The target is 6-carboxy-5,6,7,8-tetrahydropterin synthase from Novosphingobium, and the binder is a 71-residue miniprotein.

Target sequence: MTKALTGASAILQVAHTGPDGRLHGHTYEVTGWWEGEPCAVEMQARLQSWLEKFDHQSLPPRMSRAEDIGRQCMMALGCTAVDVNRPLERLYARIEP

Starting binder: GVEIDIDARRIRDPNGRVGYMAVAKVRIGGRVRPYVRVRRARHPDDPDDDAREARELMRALLREILRDLRR

A model of the two together, with the target as the first chain:
Amino acid sequence: MTKALTGASAILQVAHTGPDGRLHGHTYEVTGWWEGEPCAVEMQARLQSWLEKFDHQSLPPRMSRAEDIGRQCMMALGCTAVDVNRPLERLYARIEP
Amino acid sequence: GVEIDIDARRIRDPNGRVGYMAVAKVRIGGRVRPYVRVRRARHPDDPDDDAREARELMRALLREILRDLRR
């Protein structure tokens, strides 16, 4: 039997304070992947709703790295995998169990 | 056509320090290109400065967008 993963993506725009005290802005493309063939549009809406809690803000320390964002997303939404990417900088992070 | 949604807001980092964040989404034929700029507040206790700094940051972001849209 084939295994299907349903994917949905949304944009997260945030700031974080670097070690030099300066603010840095980042745009992440966050993609969740789910087993069980849920409705992709519904999963995208859930992803967008969760990301809105952090969007347009300075990130808390526990979410300062792309990998941390991915772990929080996976825990909150039950993803099988999460990609947290900065494609314009060609930087990619993937979180799997 | 080209649609531009732009916004700016005051933000506070985990240490309580104030900054400004301007964001935009540029839609071209169904594709969205996001933009962001941030800056520390120069006078964080002056509310008149908030409006000026937000406008300056949005203008900087718009100039970047318009530059990208030209050849």

The site on the target consists mainly of strand residues between Ile11 and Thr27 and a loop running from His56 to Pro61. The binder faces it with three strands. Every structure and outcome here is computed by a prediction model, and none has been measured. Each step mutates the baseline, meaning the best design so far, and is judged against it.

## Step 1: V38N

Binder Val38, on the third strand, rests against target Leu23, His24 and Gly25. If only mutations that improve predicted binding are worth keeping, does V38N qualify?

It doesn't; predicted binding goes down. The model finds no convincing placement for the binder. Asparagine is close to valine in size but polar, so it probably suits the surface around Leu23 poorly.

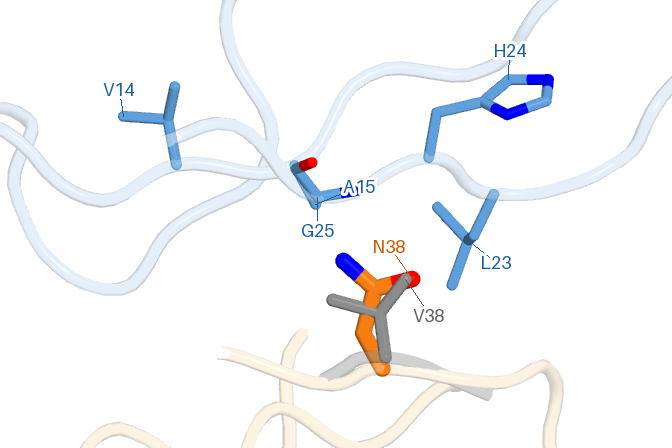
V38N laid onto the baseline pose near target Leu23, His24 and Gly25, with the old side chain gray, the new one orange and target residues blue. The close-ups each come from a single predicted structure, whose polar contacts are dashed; the text goes by what most predictions agree on, which may be fewer bonds.

## Step 2: Y35V+V36I

Binder Tyr35 makes a backbone hydrogen bond to target Gln13, while its neighbor Val36 touches target Gly25 and His26. Would Y35V+V36I tighten the binder's hold on the target or loosen it?

Neither, in the prediction, so the baseline stays. Val35 keeps the bond, as expected of one that uses no side chain atoms. Ile36 additionally reaches target Gln13 and Val14. Elsewhere, binder Met21 gains target Ala15 and binder Pro14 loses target Pro61, with no net benefit.

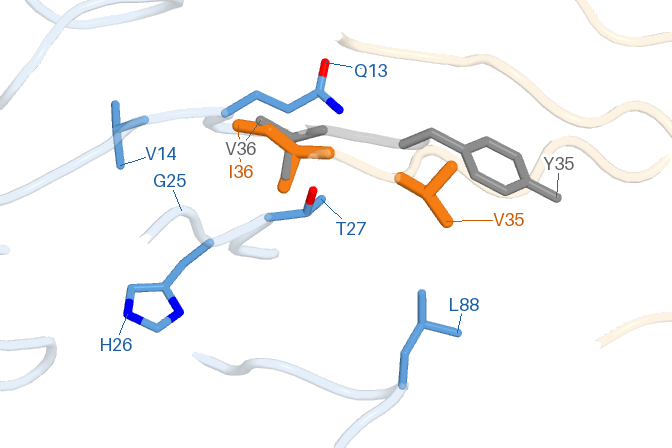
Y35V+V36I beside target Gln13, Val14, Gly25 and His26.

## Step 3: R9K

Binder Arg9, on the first strand, lies against target His56. Does R9K reduce affinity?

No, modelled affinity is about the same, and the mutation is not carried forward. Lys9 hydrogen-bonds to the His56 backbone. Arginine and lysine are both long and positively charged, which may explain why either serves.

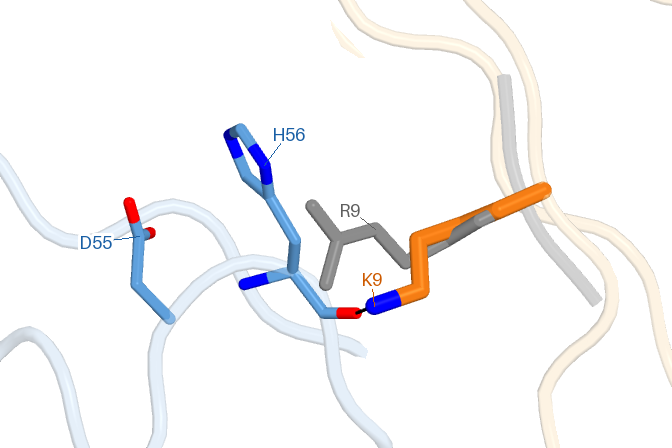
R9K beside target Asp55 and His56.

## Step 4: M21Y

Binder Met21, on the second strand, nestles among target Gln13, Val14 and His56. Does the M21Y variant lose affinity?

Yes, it is predicted to, and its docking becomes uncertain. A broad, rigid ring may not fit where flexible methionine does.

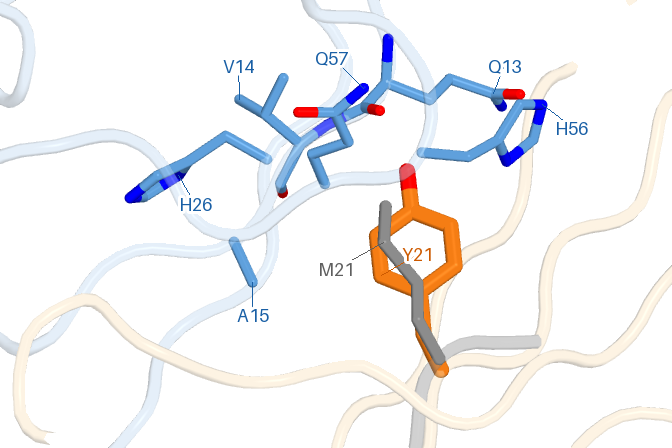
M21Y among target Gln13, Val14, Ala15 and His56.

## Step 5: I11V+R40L

Binder Ile11, on the first strand, only grazes target Ala15, Leu23, His56 and Ser58. Binder Arg40, on the third, hydrogen-bonds to target Thr17 and the Gly21 backbone and leans on Leu23. Is I11V+R40L deleterious to binding?

Yes, as computed, and no reliable complex emerges. Leucine cannot make arginine's side chain hydrogen bonds, so R40L is the likelier cause, though this step cannot separate the mutations.

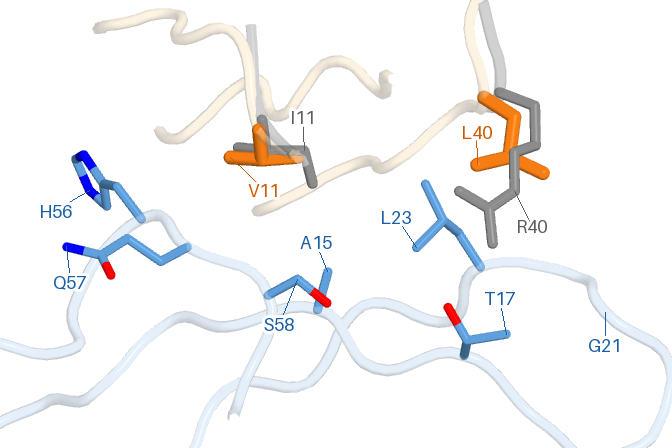
I11V+R40L overlaid on the baseline pose, with target Ala15, Thr17, Gly21, Leu23 and His56.

## Step 6: R40I

Suppose R40I alone replaces the binder arginine that meets target Thr17, Gly21 and Leu23. What happens to binding?

Predicted binding decreases, and the binder has no dependable position. Isoleucine could in principle cover Leu23, so hydrophobic contact alone seems insufficient here.

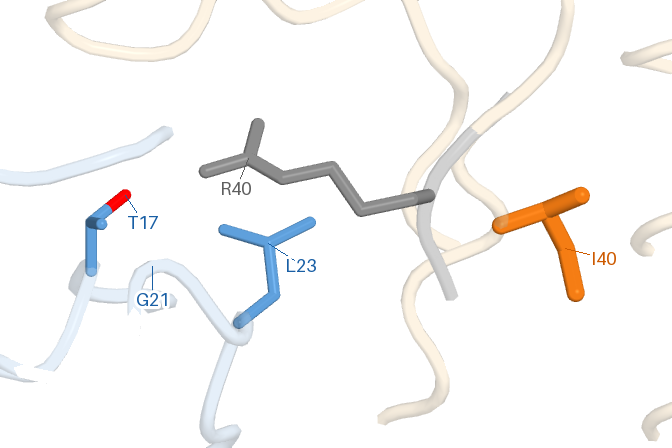
R40I overlaid on the baseline pose, near target Thr17, Gly21 and Leu23.

## Step 7: V36S+V38L

Binder Val36 and Val38 together cover the target strand from Leu23 to His26. Does V36S+V38L earn a place by improving binding?

It doesn't; modelled binding falls, and the arrangement of the chains is unsettled. Serine gives up nonpolar surface, leucine adds bulk, and both favor strands less than valine does. Either mutation could be responsible.

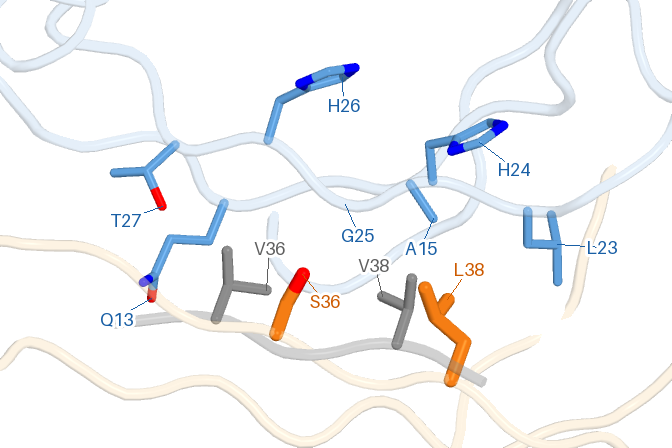
V36S+V38L facing target Leu23, His24, Gly25 and His26.

## Step 8: P34E

Binder Pro34, on the third strand, contacts target Ile11 and Thr27. Would P34E make this a better binder or a worse one?

Worse, according to the prediction, which offers no trustworthy pose. A charged carboxylate may be unwelcome beside the target's hydrophobic Ile11.

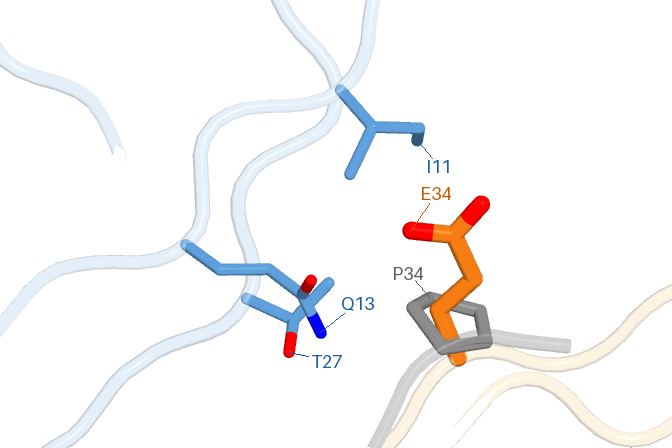
P34E near target Ile11, Gln13 and Thr27.

## Step 9: R9I+R12F

On the binder's first strand, Arg9 rests on target His56 and Arg12 just brushes target Ser58. Does R9I+R12F reduce affinity?

Yes, it reduces predicted affinity, and the model cannot place the binder with confidence. Hydrophobic side chains may be a poor trade for charged ones here, but neither mutation can be singled out.

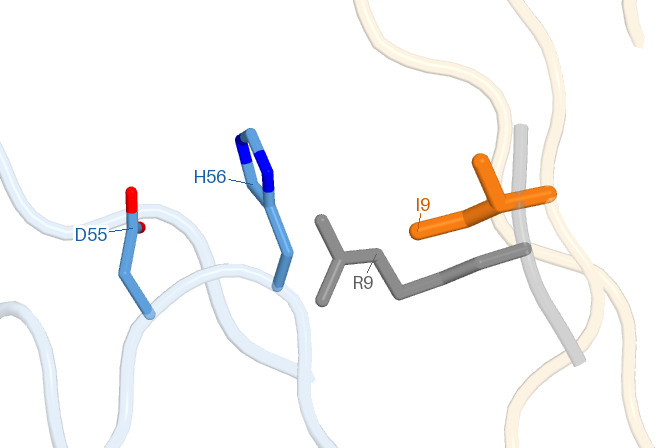
R9I beside target Asp55 and His56.

## Step 10: R33K

Binder Arg33, on the third strand, makes only glancing contact with Leu88 in a target helix. Does the R33K variant lose affinity?

No, computed affinity is preserved, and without a gain the baseline stands. Lys33 has no consistent partner on the target, suggesting a peripheral position.

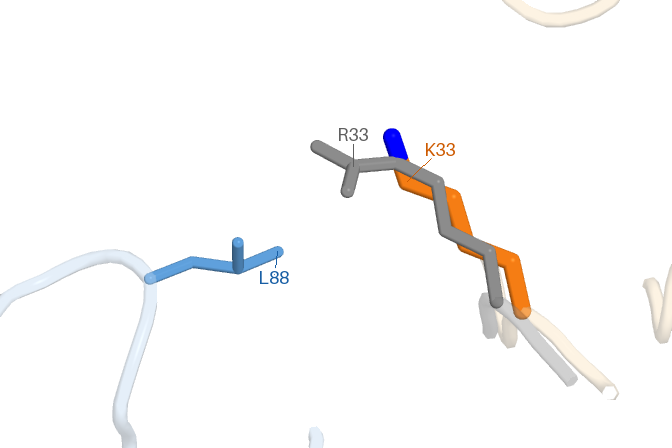
R33K near target Leu88.

## Step 11: R40K

R40K keeps a positive charge where binder Arg40 bonds to target Thr17 and Gly21 and touches Leu23. Is it deleterious?

Yes, it is predicted to be, and the binding mode becomes unclear. Charge alone appears insufficient. Arginine's flat guanidinium group probably bridges Thr17 and Gly21 in a way that lysine's amine cannot.

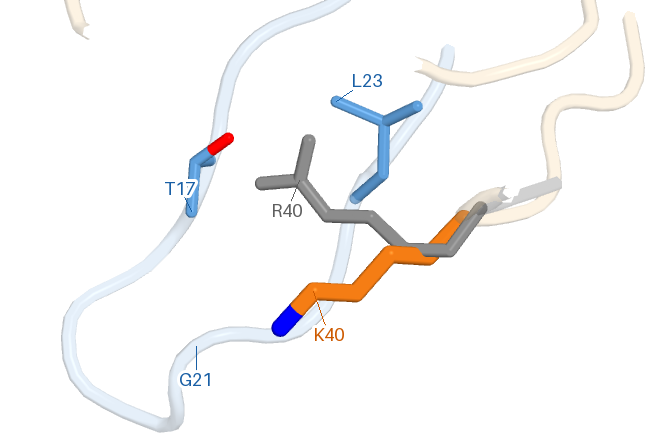
R40K with target Thr17, Gly21 and Leu23.

## Step 12: R12E

Suppose R12E reverses the charge of binder Arg12, which hardly reaches target Ser58. What happens to binding?

Predicted binding increases, and R12E joins the baseline. Glu12 itself still only skims Ser58. The gains lie elsewhere: binder Asp7 now touches target His56, and the backbone of binder Met21 hydrogen-bonds to that histidine. The effect may be electrostatic in this arginine-rich binder, but Glu12's own contacts do not explain it.

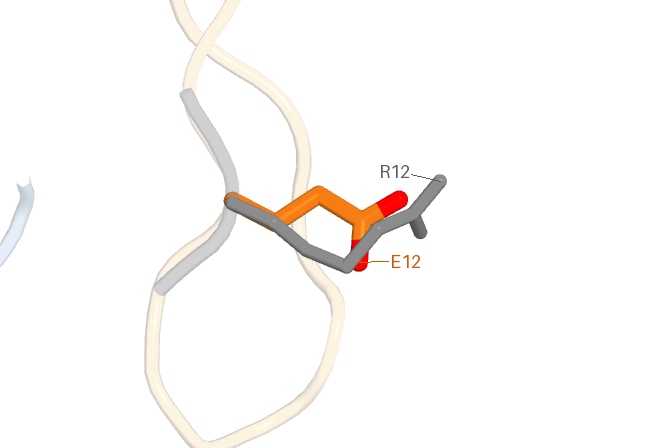
R12E, with no target residue close enough to be drawn.

## Step 13: D7Y+R9Q

In this baseline, binder Asp7 and Arg9 both press on target His56, and Arg9 also hydrogen-bonds to it. Does D7Y+R9Q qualify as an improvement?

It doesn't; expected binding drops. Tyr7 touches and hydrogen-bonds to His56, and Gln9 bonds to its backbone. Binder Pro14 gains target Leu59 and Pro60, but binder Val36 loses target Gly25, while binder Met21 trades target Gln13 for Ala15 and loses its backbone bond to His56. The new contacts may come at the cost of the central fit.

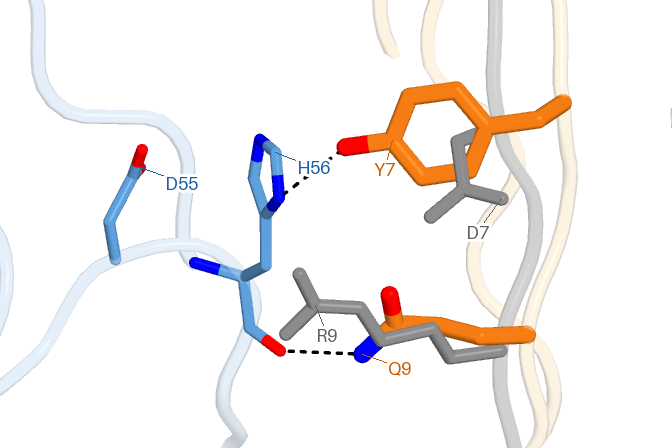
D7Y+R9Q beside target Asp55 and His56.

## Step 14: M21S

Binder Met21 contacts target Gln13, Val14 and His56, with a backbone bond to the last. Would M21S strengthen binding or weaken it?

Weaken it, in the model. Ser21 keeps the backbone bond and adds a hydrogen bond to His56, but methionine's packing disappears. Filling this space seems to matter more than adding a polar link.

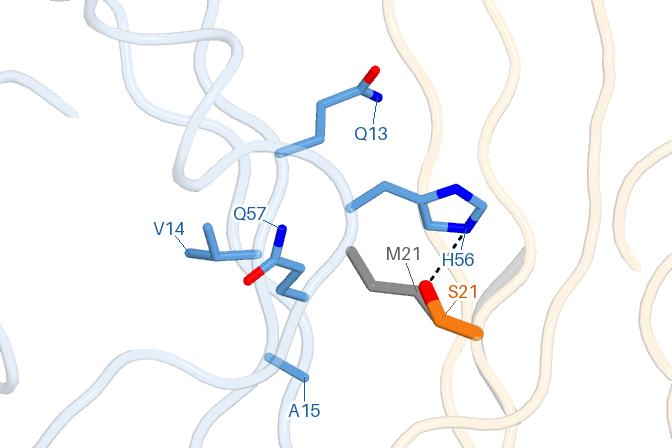
M21S among target Gln13, Val14 and His56.

## Step 15: D7Y+R40H

Binder Asp7 touches target His56, while binder Arg40 engages target Thr17, Gly21 and Leu23. Does D7Y+R40H reduce affinity?

Yes, computed affinity falls. Tyr7 contacts and hydrogen-bonds to His56, and His40 lies against target Arg22 and Leu23 without arginine's hydrogen bonds. Binder Val38 gains target Ala15, but binder Arg9 and Met21 lose their bonds to His56, and Met21 lets go of target Gln13. The lost bonds plausibly matter, though the blame cannot be divided between the mutations.

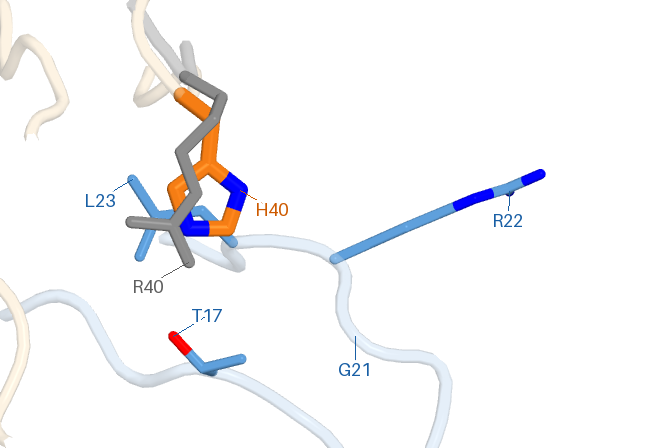
R40H with target Thr17, Gly21, Arg22 and Leu23.

## Step 16: D13N

Binder Asp13, on the first strand, hydrogen-bonds to target Thr17. Does the D13N variant, similar in shape but uncharged there, lose affinity?

Yes, and the predicted loss is large, leaving no credible docked structure. The carboxylate may be needed as a strong acceptor for Thr17. It might also steady binder Arg40, which bonds to the same threonine.

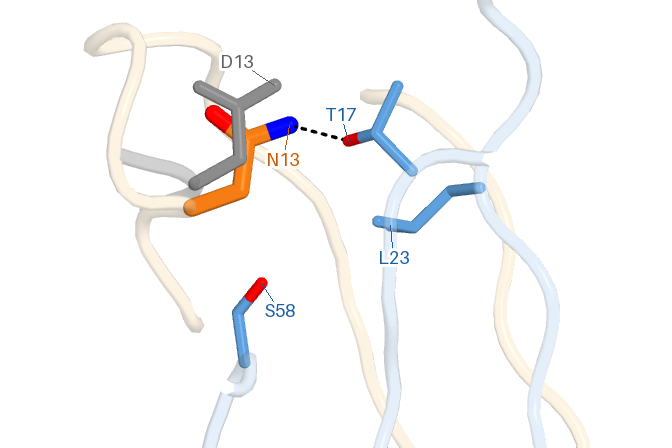
D13N near target Thr17, Leu23 and Ser58.

## Step 17: R40Y

R40Y puts a hydroxyl-bearing ring where binder Arg40 meets target Thr17, Gly21 and Leu23. Is it deleterious to binding?

Yes, in the prediction. Tyr40 hydrogen-bonds to target Thr17 and lies against Thr17, Arg22 and Leu23, and binder Val38 gains target Ala15. However, the Gly21 bond is gone, and target His56 loses its contact with binder Asp7 and its bond to the Met21 backbone. Tyrosine apparently does only part of arginine's job.

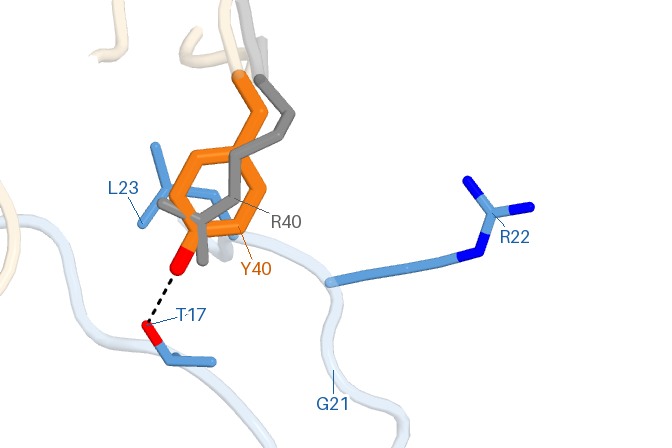
R40Y with target Thr17, Gly21, Arg22 and Leu23.

## Step 18: P34Y

In the current baseline, binder Pro34 sits against target Thr27. If P34Y is introduced, what happens to binding?

Modelled binding increases, and P34Y joins R12E in the baseline. Tyr34 spreads across target Ile11, Gln13 and Thr27, and binder Pro14 reaches target Pro60. Target His56 loses its contact with binder Asp7 and its bonds to binder Arg9 and Met21, yet the ring's wider coverage seems to outweigh this. Removing proline may also make the strand more regular, but the P34E result suggests that removal alone is not enough.

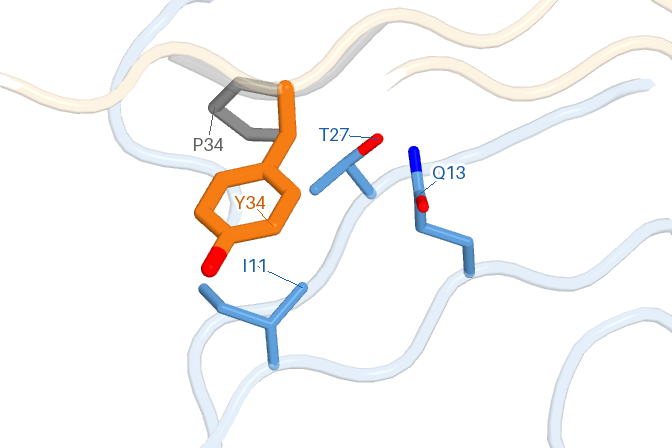
P34Y beside target Ile11, Gln13 and Thr27.

## Step 19: R9K+M21I

Binder Arg9 now only grazes target His56, while binder Met21 contacts target Gln13, Val14 and His56. Does R9K+M21I qualify for keeping?

It qualifies; predicted binding goes up, and both mutations enter the baseline. Lys9 rests on His56 and bonds to its backbone, and Ile21 fits against Val14 and His56. Binder Ile11 gains target Gln57 and binder Val38 gains target Ala15, while binder Pro14 loses target Pro60. Compact, strand-favoring isoleucine may help the surfaces settle together. R9K alone is neutral in step 3, but that baseline differs, so the credit belongs to the pair.

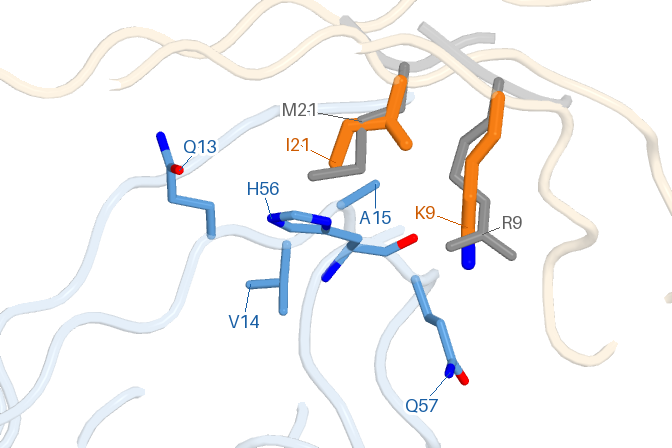
R9K+M21I with target Gln13, Val14, Ala15, His56 and Gln57.

## What this target asks of a binder

The best design overall carries R9K+R12E+M21I+P34Y. It is predicted to bind far better than the starting design, and its interface is modelled with confidence.

Final binder: GVEIDIDAKRIEDPNGRVGYIAVAKVRIGGRVRYYVRVRRARHPDDPDDDAREARELMRALLREILRDLRR

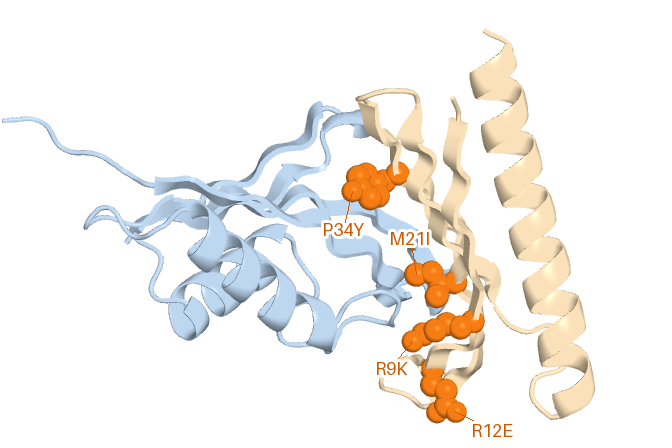
The whole final complex, with the target pale blue, the binder pale orange and the side chains that differ from the start as orange spheres.

The predictions favor a polar anchor around target Thr17, formed by binder Asp13 and Arg40, with the arginine also reaching the target's Gly21 backbone. Along the target's strands, they favor small, branched hydrophobic residues at binder positions 36 and 38, and tyrosine at 34 to cover target Ile11, Gln13 and Thr27. Binder position 35 bonds through its backbone and appears less demanding.

Around target Val14 and His56, they favor a medium-sized hydrophobic residue at binder position 21, best as isoleucine paired with Lys9. Binder Val23 also contacts His56 but is untested. Glutamate is preferred over arginine at binder position 12, for reasons that remain unclear.

The predictions argue against asparagine at binder position 13 above all. They also disfavor replacing Arg40, even with lysine, and placing asparagine at 38, glutamate at 34, or either bulky tyrosine or small, polar serine at 21.